The target is a protein from Candida/Metschnikowiaceae yeast that contains a domain of eL14, a component of the large ribosomal subunit. The site is a helical stretch near its C-terminus, where hydrophobic side chains lie among mostly positive charges. The binder is a 72-residue minibinder with two helices joined by a loop.

Target sequence: MSTTVKTANWRYVEYGRIVLIDNSKLATIVEIIDQKRVLIDGPSINRQAISLNKVVLTPLVLEKLPRGARTATVNKKWAAADIDSKWAATSWAKKLAVRQRRANLTDFERFQVMVLRKQKRLAVSKIAAKA

Starting binder: SEEREEALRELRRDVEEISRGYRRHKRRLERMLESMRRHGGGSPEEVREVRRAKRQLIELYAIWMELARAAQ

Predicted structure:
């Protein structure tokens, strides 16, 4: 198998850079506001200003994104570059998906226990009423 | 009696709490199924997990209905 193509070792804050927010949502940088803030936009997140310490730079970039691109342009470029598929294929995205699946499973288990406890309480109440 | 009325109010609150939890988890399962469909149906492990979750939700729905009936 051929070696993987080298990705850039350095991920720059630049127009079109795909960033991860809250370990769950992707957006692209459409404007650089100052040293600490950028304007982001994407298919799954509303256009907004955000602090750079709340994002994580990904190796993915939307090529040739115009500065200040409108949401429609962002969505068009995003679909054309097939960002969602490229992201899903990364080991990083796979690890996040596994973690989220485990968290969802734990939450479901707590729900099951809660329901079963309420069922048991009703059953006990029925027995006591009968006595 | 006041004691019986209090017990019914508590049971109705329980039913409402179960309904919210059930809907939340059913919605999560539906999103998982949609994602799997878009990506070719999922791995054998994912299929097994989905089947188990479906079965468990059916059982929880039956309990929800049991408590809802008792709360009437």

All structures and binding effects here come from computation rather than measurement. Each trial is compared with the parent sequence, the best design up to that point. Replacements are always in the binder, and residues numbered above 72 belong to the target.

## Trial 1: position 14

What happens with Asp14 to Ser, in the first helix?

Result: The replacement is computed to be strongly unfavorable. Asp14 packs against the target's Lys118 and forms salt bridges with it and Arg121, whereas the variant cannot be placed reliably. Serine probably offers too little charge or packing surface to hold this patch.

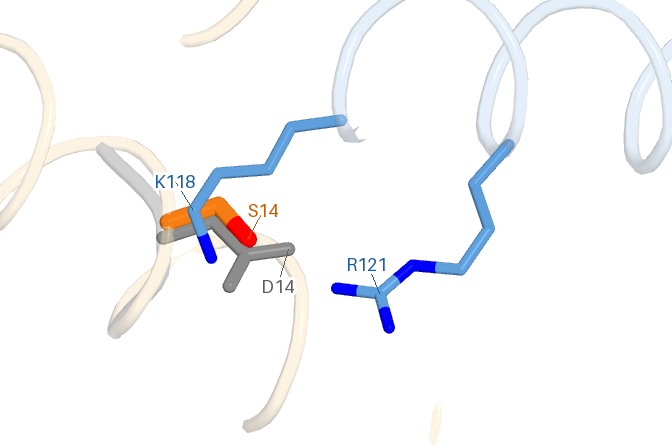
Asp14 to Ser, overlaid on the parent's pose, with the old side chain gray, the new one orange and target Lys118 and Arg121 blue. Throughout, dashed lines are the polar contacts of just the one model drawn; the text counts only contacts that most of the models share.

## Trial 2: positions 46, 49 and 57

How do Glu46 to Asp, Glu49 to Gln and Leu57 to Glu fare in the second helix?

Result: The variant is far less likely to bind, by the model. In the parent sequence, Glu46 pairs with the target's Arg101, Glu49 grazes that arginine and Leu57 rests on Phe108. No dependable pose remains. A shortened acid or a charge beside an aromatic ring could be costly, but the effects cannot be separated.

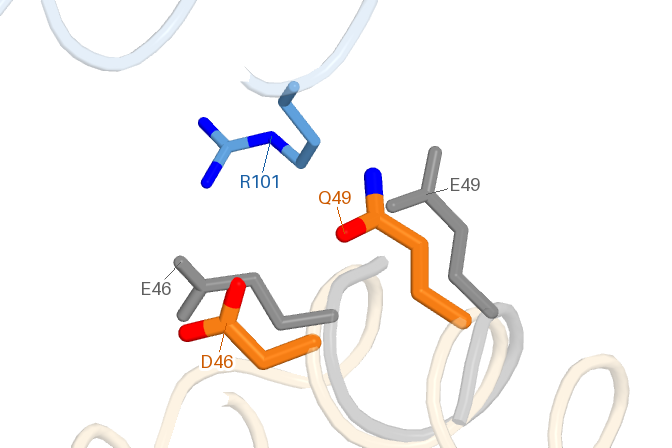
Glu46 to Asp and Glu49 to Gln near target Arg101, overlaid on the parent's pose.

## Trial 3: positions 18, 28 and 46

What follows from Ile18 to Met, Arg28 to Tyr and Glu46 to Lys?

Result: The modelled interaction gets much weaker, and the binder's placement becomes uncertain. Ile18 originally sits against the target's Met114, Val115 and Lys118, while Arg28 and Glu46 form salt bridges with Asp107 and Arg101. Both charge pairings are removed, and lysine may repel Arg101, though no single cause is isolated.

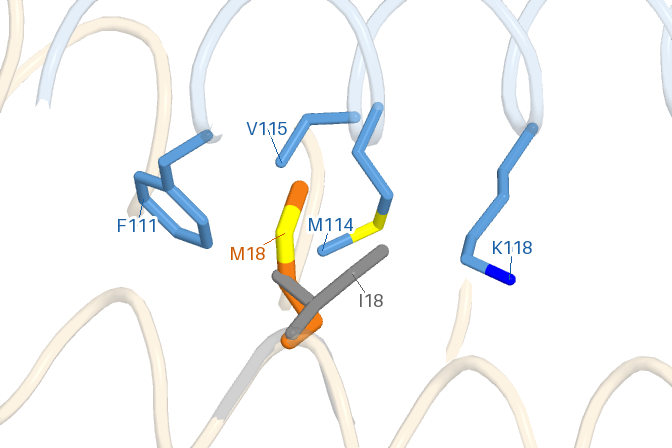
Ile18 to Met by target Phe111, Met114, Val115 and Lys118, overlaid on the parent's pose.

## Trial 4: position 66

What does Glu66 to Asp do in the second helix?

Result: Predicted binding is essentially unchanged. The shorter acid loses the hydrogen bond to the target's Gln119, while Glu49 gains contact with Leu105. That bond appears dispensable, and the starting design remains the parent sequence.

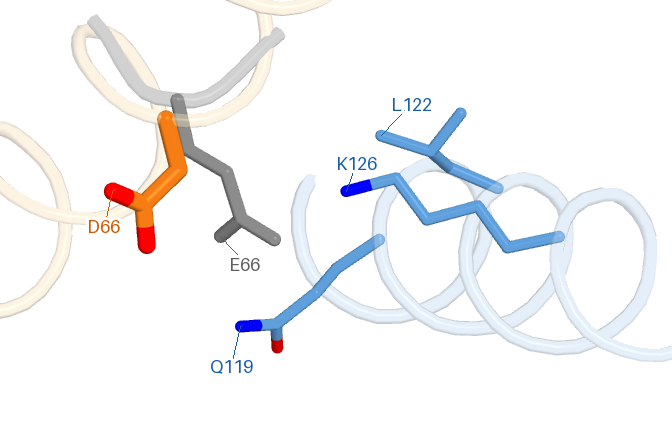
Glu66 to Asp with target Gln119, Leu122 and Lys126.

## Trial 5: position 63

How does Ile63 to Asn fare, also in the second helix?

Result: The replacement is computed to be favorable and is carried forward. Ile63 packs against the target's Val115 and Gln119, whereas asparagine only brushes Gln119. The binder shifts, bringing Met32 against Arg101, Asn104 and Leu105. It gives up the Asp14–Arg121 and Arg24–Asp107 salt bridges and Glu17's contact with Met114. The benefit may come from this new seating rather than from any bond made by asparagine.

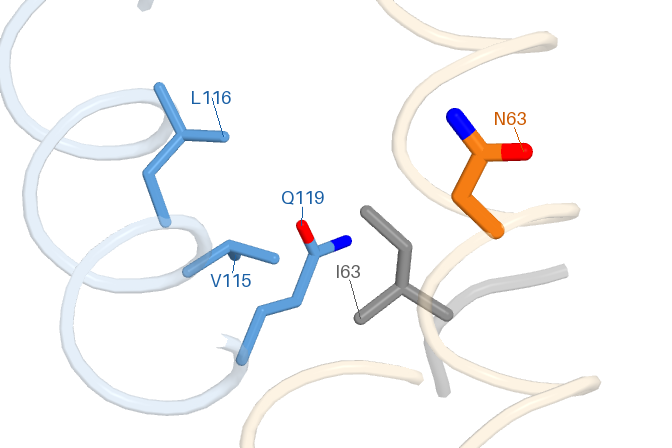
Ile63 to Asn with target Val115, Leu116 and Gln119.

## Trial 6: position 18

What happens with Ile18 to Trp, in the first helix?

Result: Binding becomes far less likely, by the model. Tryptophan keeps none of isoleucine's packing on the target's Met114, Val115 and Lys118. The binder moves, pulling Leu57 off Phe111 and Trp64 off Lys118 and Leu122. The double ring is probably too bulky for this space.

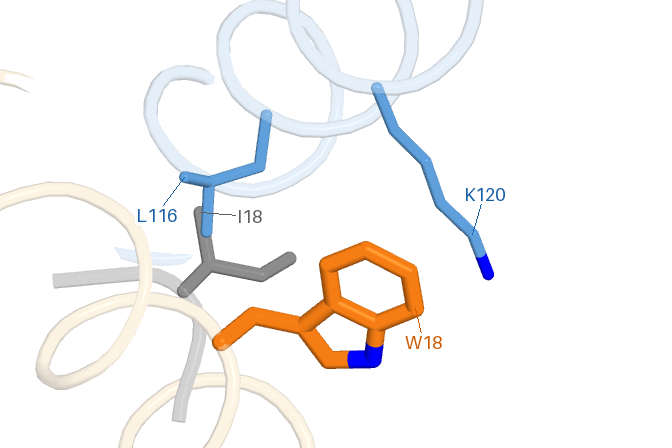
Ile18 to Trp with target Leu116 and Lys120, the old binder overlaid on the new pose.

## Trial 7: positions 42, 57 and 60

What comes of Gly42 to Ser in the loop, with Leu57 to Met and Leu60 to Ala?

Result: The combination is computed to be highly unfavorable and yields no trustworthy pose. Gly42 only skims the target's Arg101, but Leu57 covers Phe108 and Phe111, and Leu60 lies against Phe111, Gln112, Val115 and Leu116. Alanine could leave a hollow in this largely hydrophobic patch, although the other replacements may contribute.

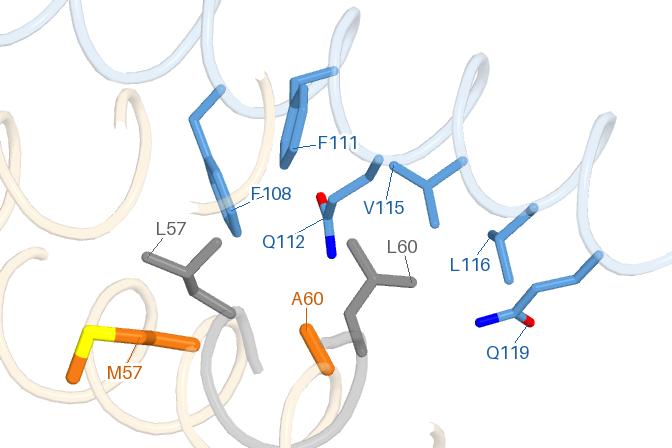
Leu57 to Met and Leu60 to Ala by target Phe108, Phe111, Val115 and Leu116, overlaid on the parent's pose.

## Trial 8: positions 29, 41 and 64

How do Leu29 to Phe, Gly41 to Asn and Trp64 to Phe fare, across both helices and the loop?

Result: The modelled interaction gets stronger, and this variant becomes the parent sequence. Where Leu29 hardly reaches the target's Leu105, phenylalanine packs on both Leu105 and Phe108. Asn41 keeps the backbone hydrogen bond to Arg101, adds a side-chain one and rests against Lys94. Phe64 stays on Lys118 and Gln119, trading Leu122 for Val115. Fuller packing and better polar pairing plausibly help, but the credit belongs to the set. Elsewhere, Arg4 approaches the like-charged Lys130.

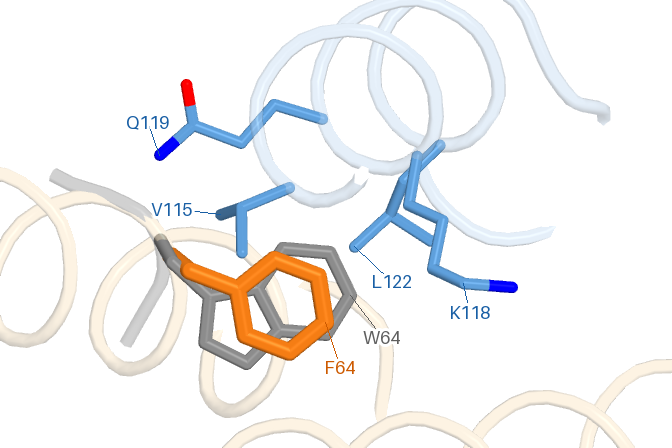
Trp64 to Phe with target Val115, Lys118, Gln119 and Leu122.

## Trial 9: positions 18, 54 and 63

What follows from Ile18 to Val, Lys54 to Arg and Asn63 to Thr?

Result: The variant is about as likely to bind, by the model, and is not kept. Valine holds the target's Val115 and Lys118 but loses Met114, while threonine sits closer against Gln119 than asparagine does. Neither residue at position 54 makes lasting contact.

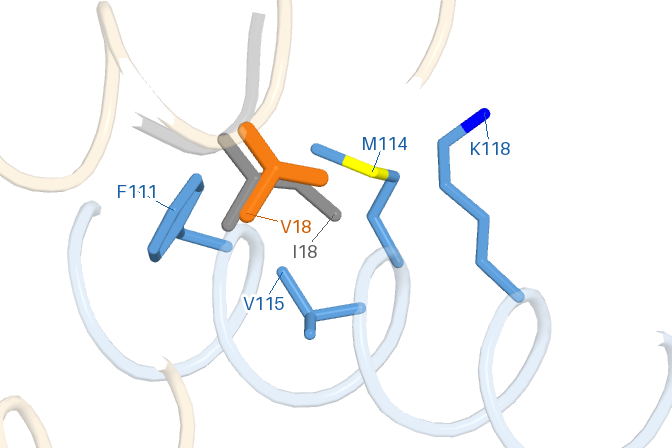
Ile18 to Val with target Phe111, Met114, Val115 and Lys118.

## Trial 10: position 18

What does Ile18 to Val do alone?

Result: The replacement is computed to be neutral. Valine again lets go of the target's Met114, while Glu10 pairs with Arg121 and Phe64 reaches Leu122. A smaller branched side chain seems sufficient here, though the parent sequence keeps isoleucine.

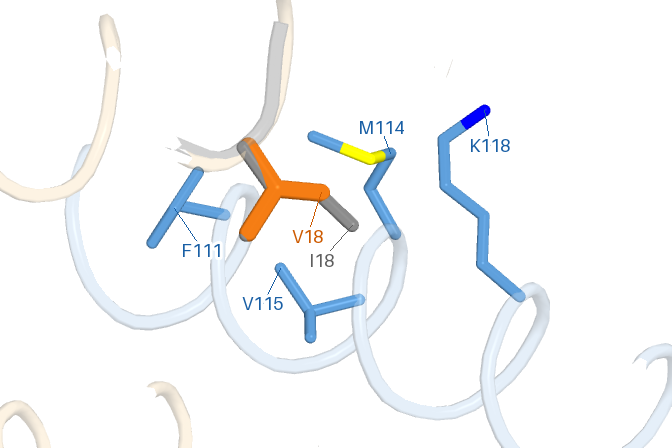
Ile18 to Val beside target Met114, Val115 and Lys118.

## Trial 11: positions 18, 51 and 63

What happens with Ile18 to Val, Arg51 to Ala and Asn63 to Thr?

Result: The modelled interaction holds roughly steady. Val18 retains the target's Val115 and Lys118, Thr63 packs on Gln119, and position 51 stays clear of the target. Threonine's added contact again brings no evident gain.

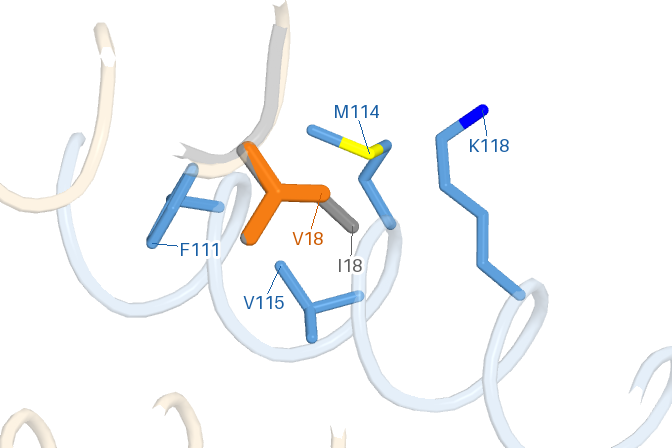
Ile18 to Val among target Phe111, Met114, Val115 and Lys118.

## Trial 12: position 39

How does His39 to Asp fare, at the end of the first helix?

Result: Predicted binding hardly moves. Aspartate rests on the target's Ala88 as histidine does, and Glu10 gains a salt bridge with Arg121. This edge of the interface apparently does not need a ring.

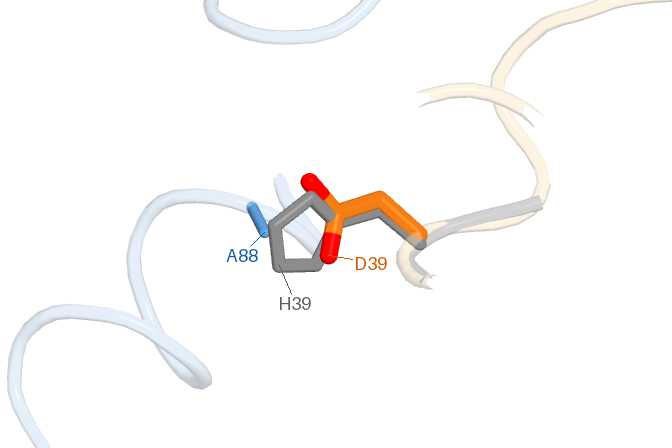
His39 to Asp beside target Ala88.

## Trial 13: positions 18, 39 and 54

What comes of combining Ile18 to Val, His39 to Asp and Lys54 to Arg?

Result: Together they are computed to be neutral. Val18 loses the target's Met114, Asp39 stays on Ala88 and Arg54 finds no lasting partner. Replacements tolerated earlier do not add up to an improvement.

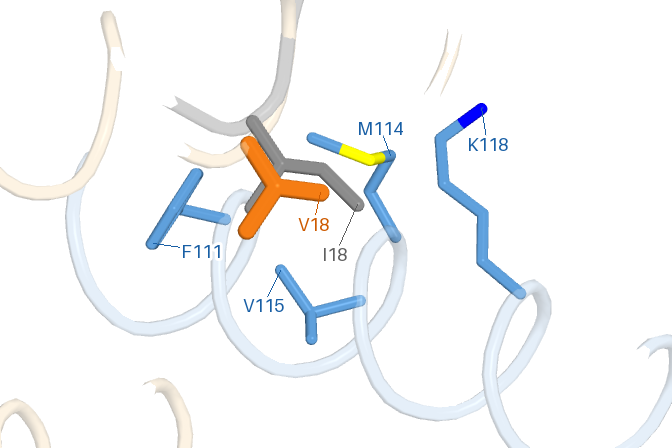
Ile18 to Val near target Phe111, Met114, Val115 and Lys118.

## Trial 14: position 39

What does His39 to Val do?

Result: The modelled interaction gets weaker. Valine still touches the target's Ala88, but Ala7 leaves Ile127 and Arg28 leaves Asn104. The local contact does not explain the decline. Possibly this helix end suits polar histidine or aspartate better than a branched hydrophobic residue.

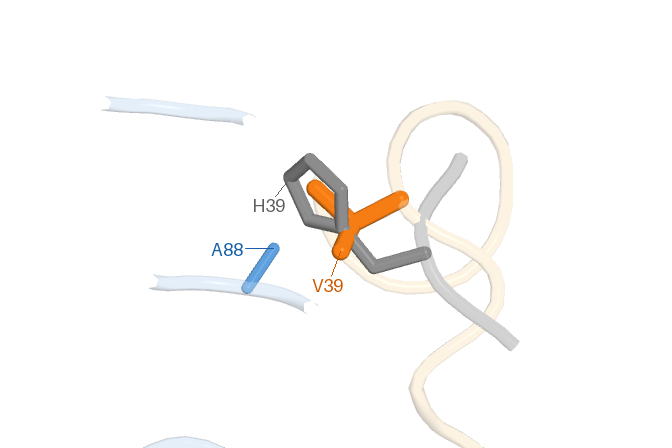
His39 to Val beside target Ala88.

## Trial 15: position 51

What happens with Arg51 to Ala, in the second helix?

Result: The binder is neither clearly more nor less likely to bind, by the model. Neither side chain has a steady partner on the target, which probably explains the tolerance.

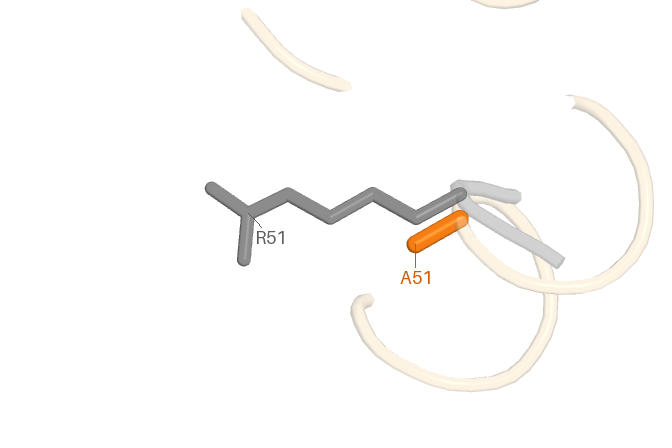
Arg51 to Ala, with no target residue near enough to be drawn.

## Trial 16: positions 28, 29 and 41

How do Arg28 to Tyr, Phe29 to Leu and Asn41 to Leu fare?

Result: The set is computed to be strongly unfavorable. Tyr28 keeps the target's Asn104 but loses the salt bridge to Asp107. Leu29 leaves Phe108 and scarcely reaches Leu105. Leu41 stays on Lys94 but gives up hydrogen bonding to Arg101. Any of these losses could matter.

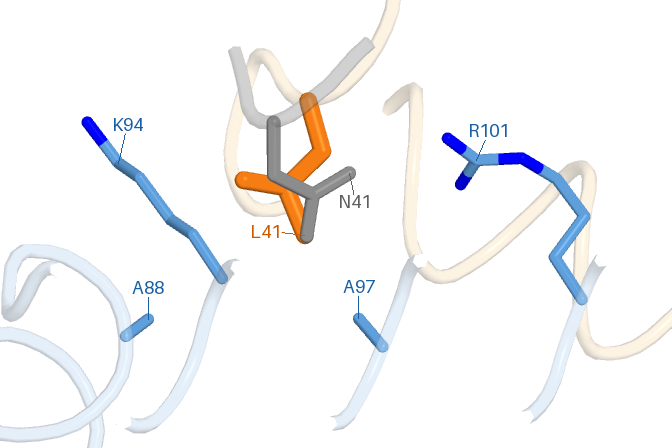
Asn41 to Leu with target Ala88, Lys94, Ala97 and Arg101.

## Trial 17: positions 8, 14 and 60

What follows from Leu8 to Val, Asp14 to Lys and Leu60 to Lys?

Result: The model makes binding much less likely and settles on no reliable pose. In the parent sequence, Leu8 touches the target's Ile127, Asp14 pairs with Lys118 and Leu60 fills the patch around Phe111 and Val115. One new lysine would face a like charge and the other a hydrophobic surface, both plausible but unseparated causes.

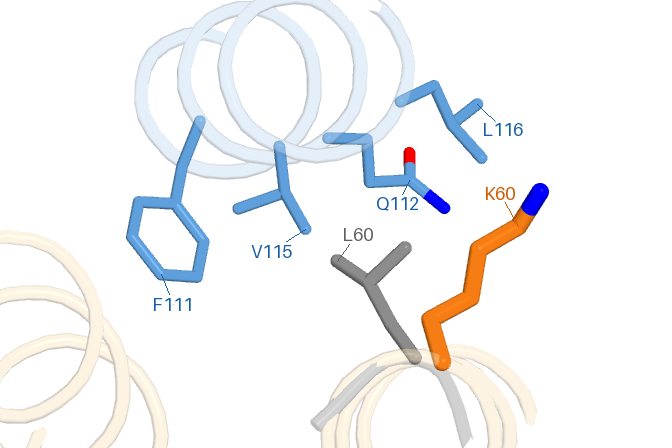
Leu60 to Lys by target Phe111, Gln112, Val115 and Leu116, overlaid on the parent's pose.

## Trial 18: positions 3, 11 and 14

What happens with Glu3 to Asp, Leu11 to Ile and Asp14 to Met, all in the first helix?

Result: The modelled interaction stays about the same. Asp3 loses a faint contact with the target's Lys126, and Ile11 keeps Leu122. Met14 gives up the salt bridge but packs on Lys118 and Leu122, suggesting that packing can stand in for charge here.

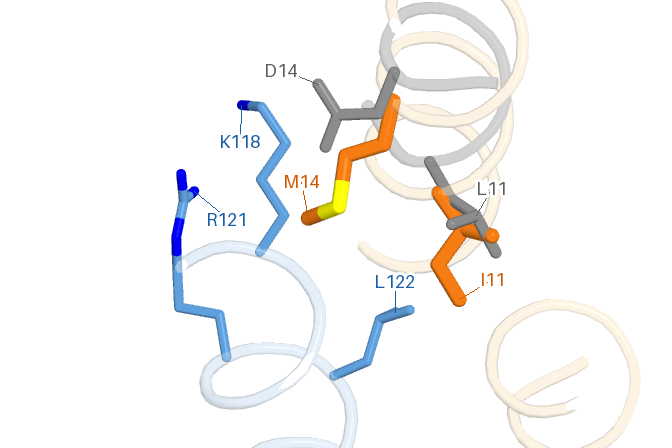
Asp14 to Met and Leu11 to Ile with target Lys118, Arg121 and Leu122.

## What the target wants

The best design comes from trial 8 and carries Leu29 to Phe, Gly41 to Asn, Ile63 to Asn and Trp64 to Phe. It has a confidently modelled interface and is predicted to be far more likely to bind than the starting binder.

Final binder: SEEREEALRELRRDVEEISRGYRRHKRRFERMLESMRRHGNGSPEEVREVRRAKRQLIELYANFMELARAAQ

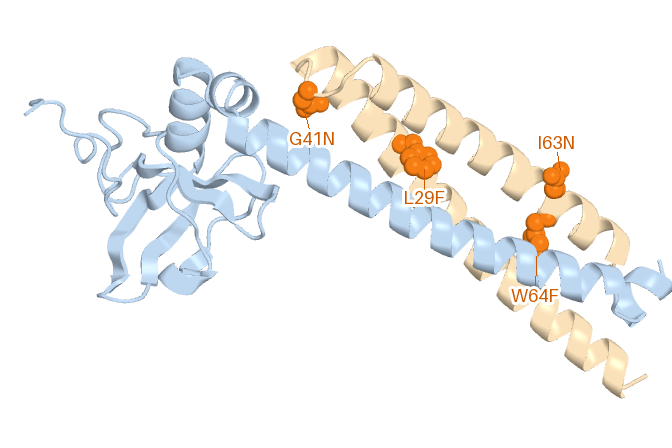
The final complex, with the target pale blue, the binder pale orange and side chains that differ from the start as orange spheres.

The predictions favor hydrophobic cover along the target's Leu105, Phe108, Phe111, Val115 and Leu122. The binder supplies it with phenylalanine at 29 and 64, leucine at 57, 60 and 67, and isoleucine or valine at 18. Around this core, they favor partners for the target's charges: Asn41 and Glu46 for Arg101, Arg28 for Asp107, and Asp14 for Lys118, where methionine also appears acceptable. Much of this evidence comes from combined replacements, so individual contributions remain uncertain.

Position 63 does better in the model with asparagine than with isoleucine, and seems to accept threonine. Position 39 suits histidine or aspartate, while 51, 54 and 66 tolerate the replacements tried. The predictions argue against tryptophan at 18, serine at 14 and valine at 39. Less directly, they warn against charges at 57 or 60, a small side chain at 60, and lysine facing the target's Arg101 or Lys118.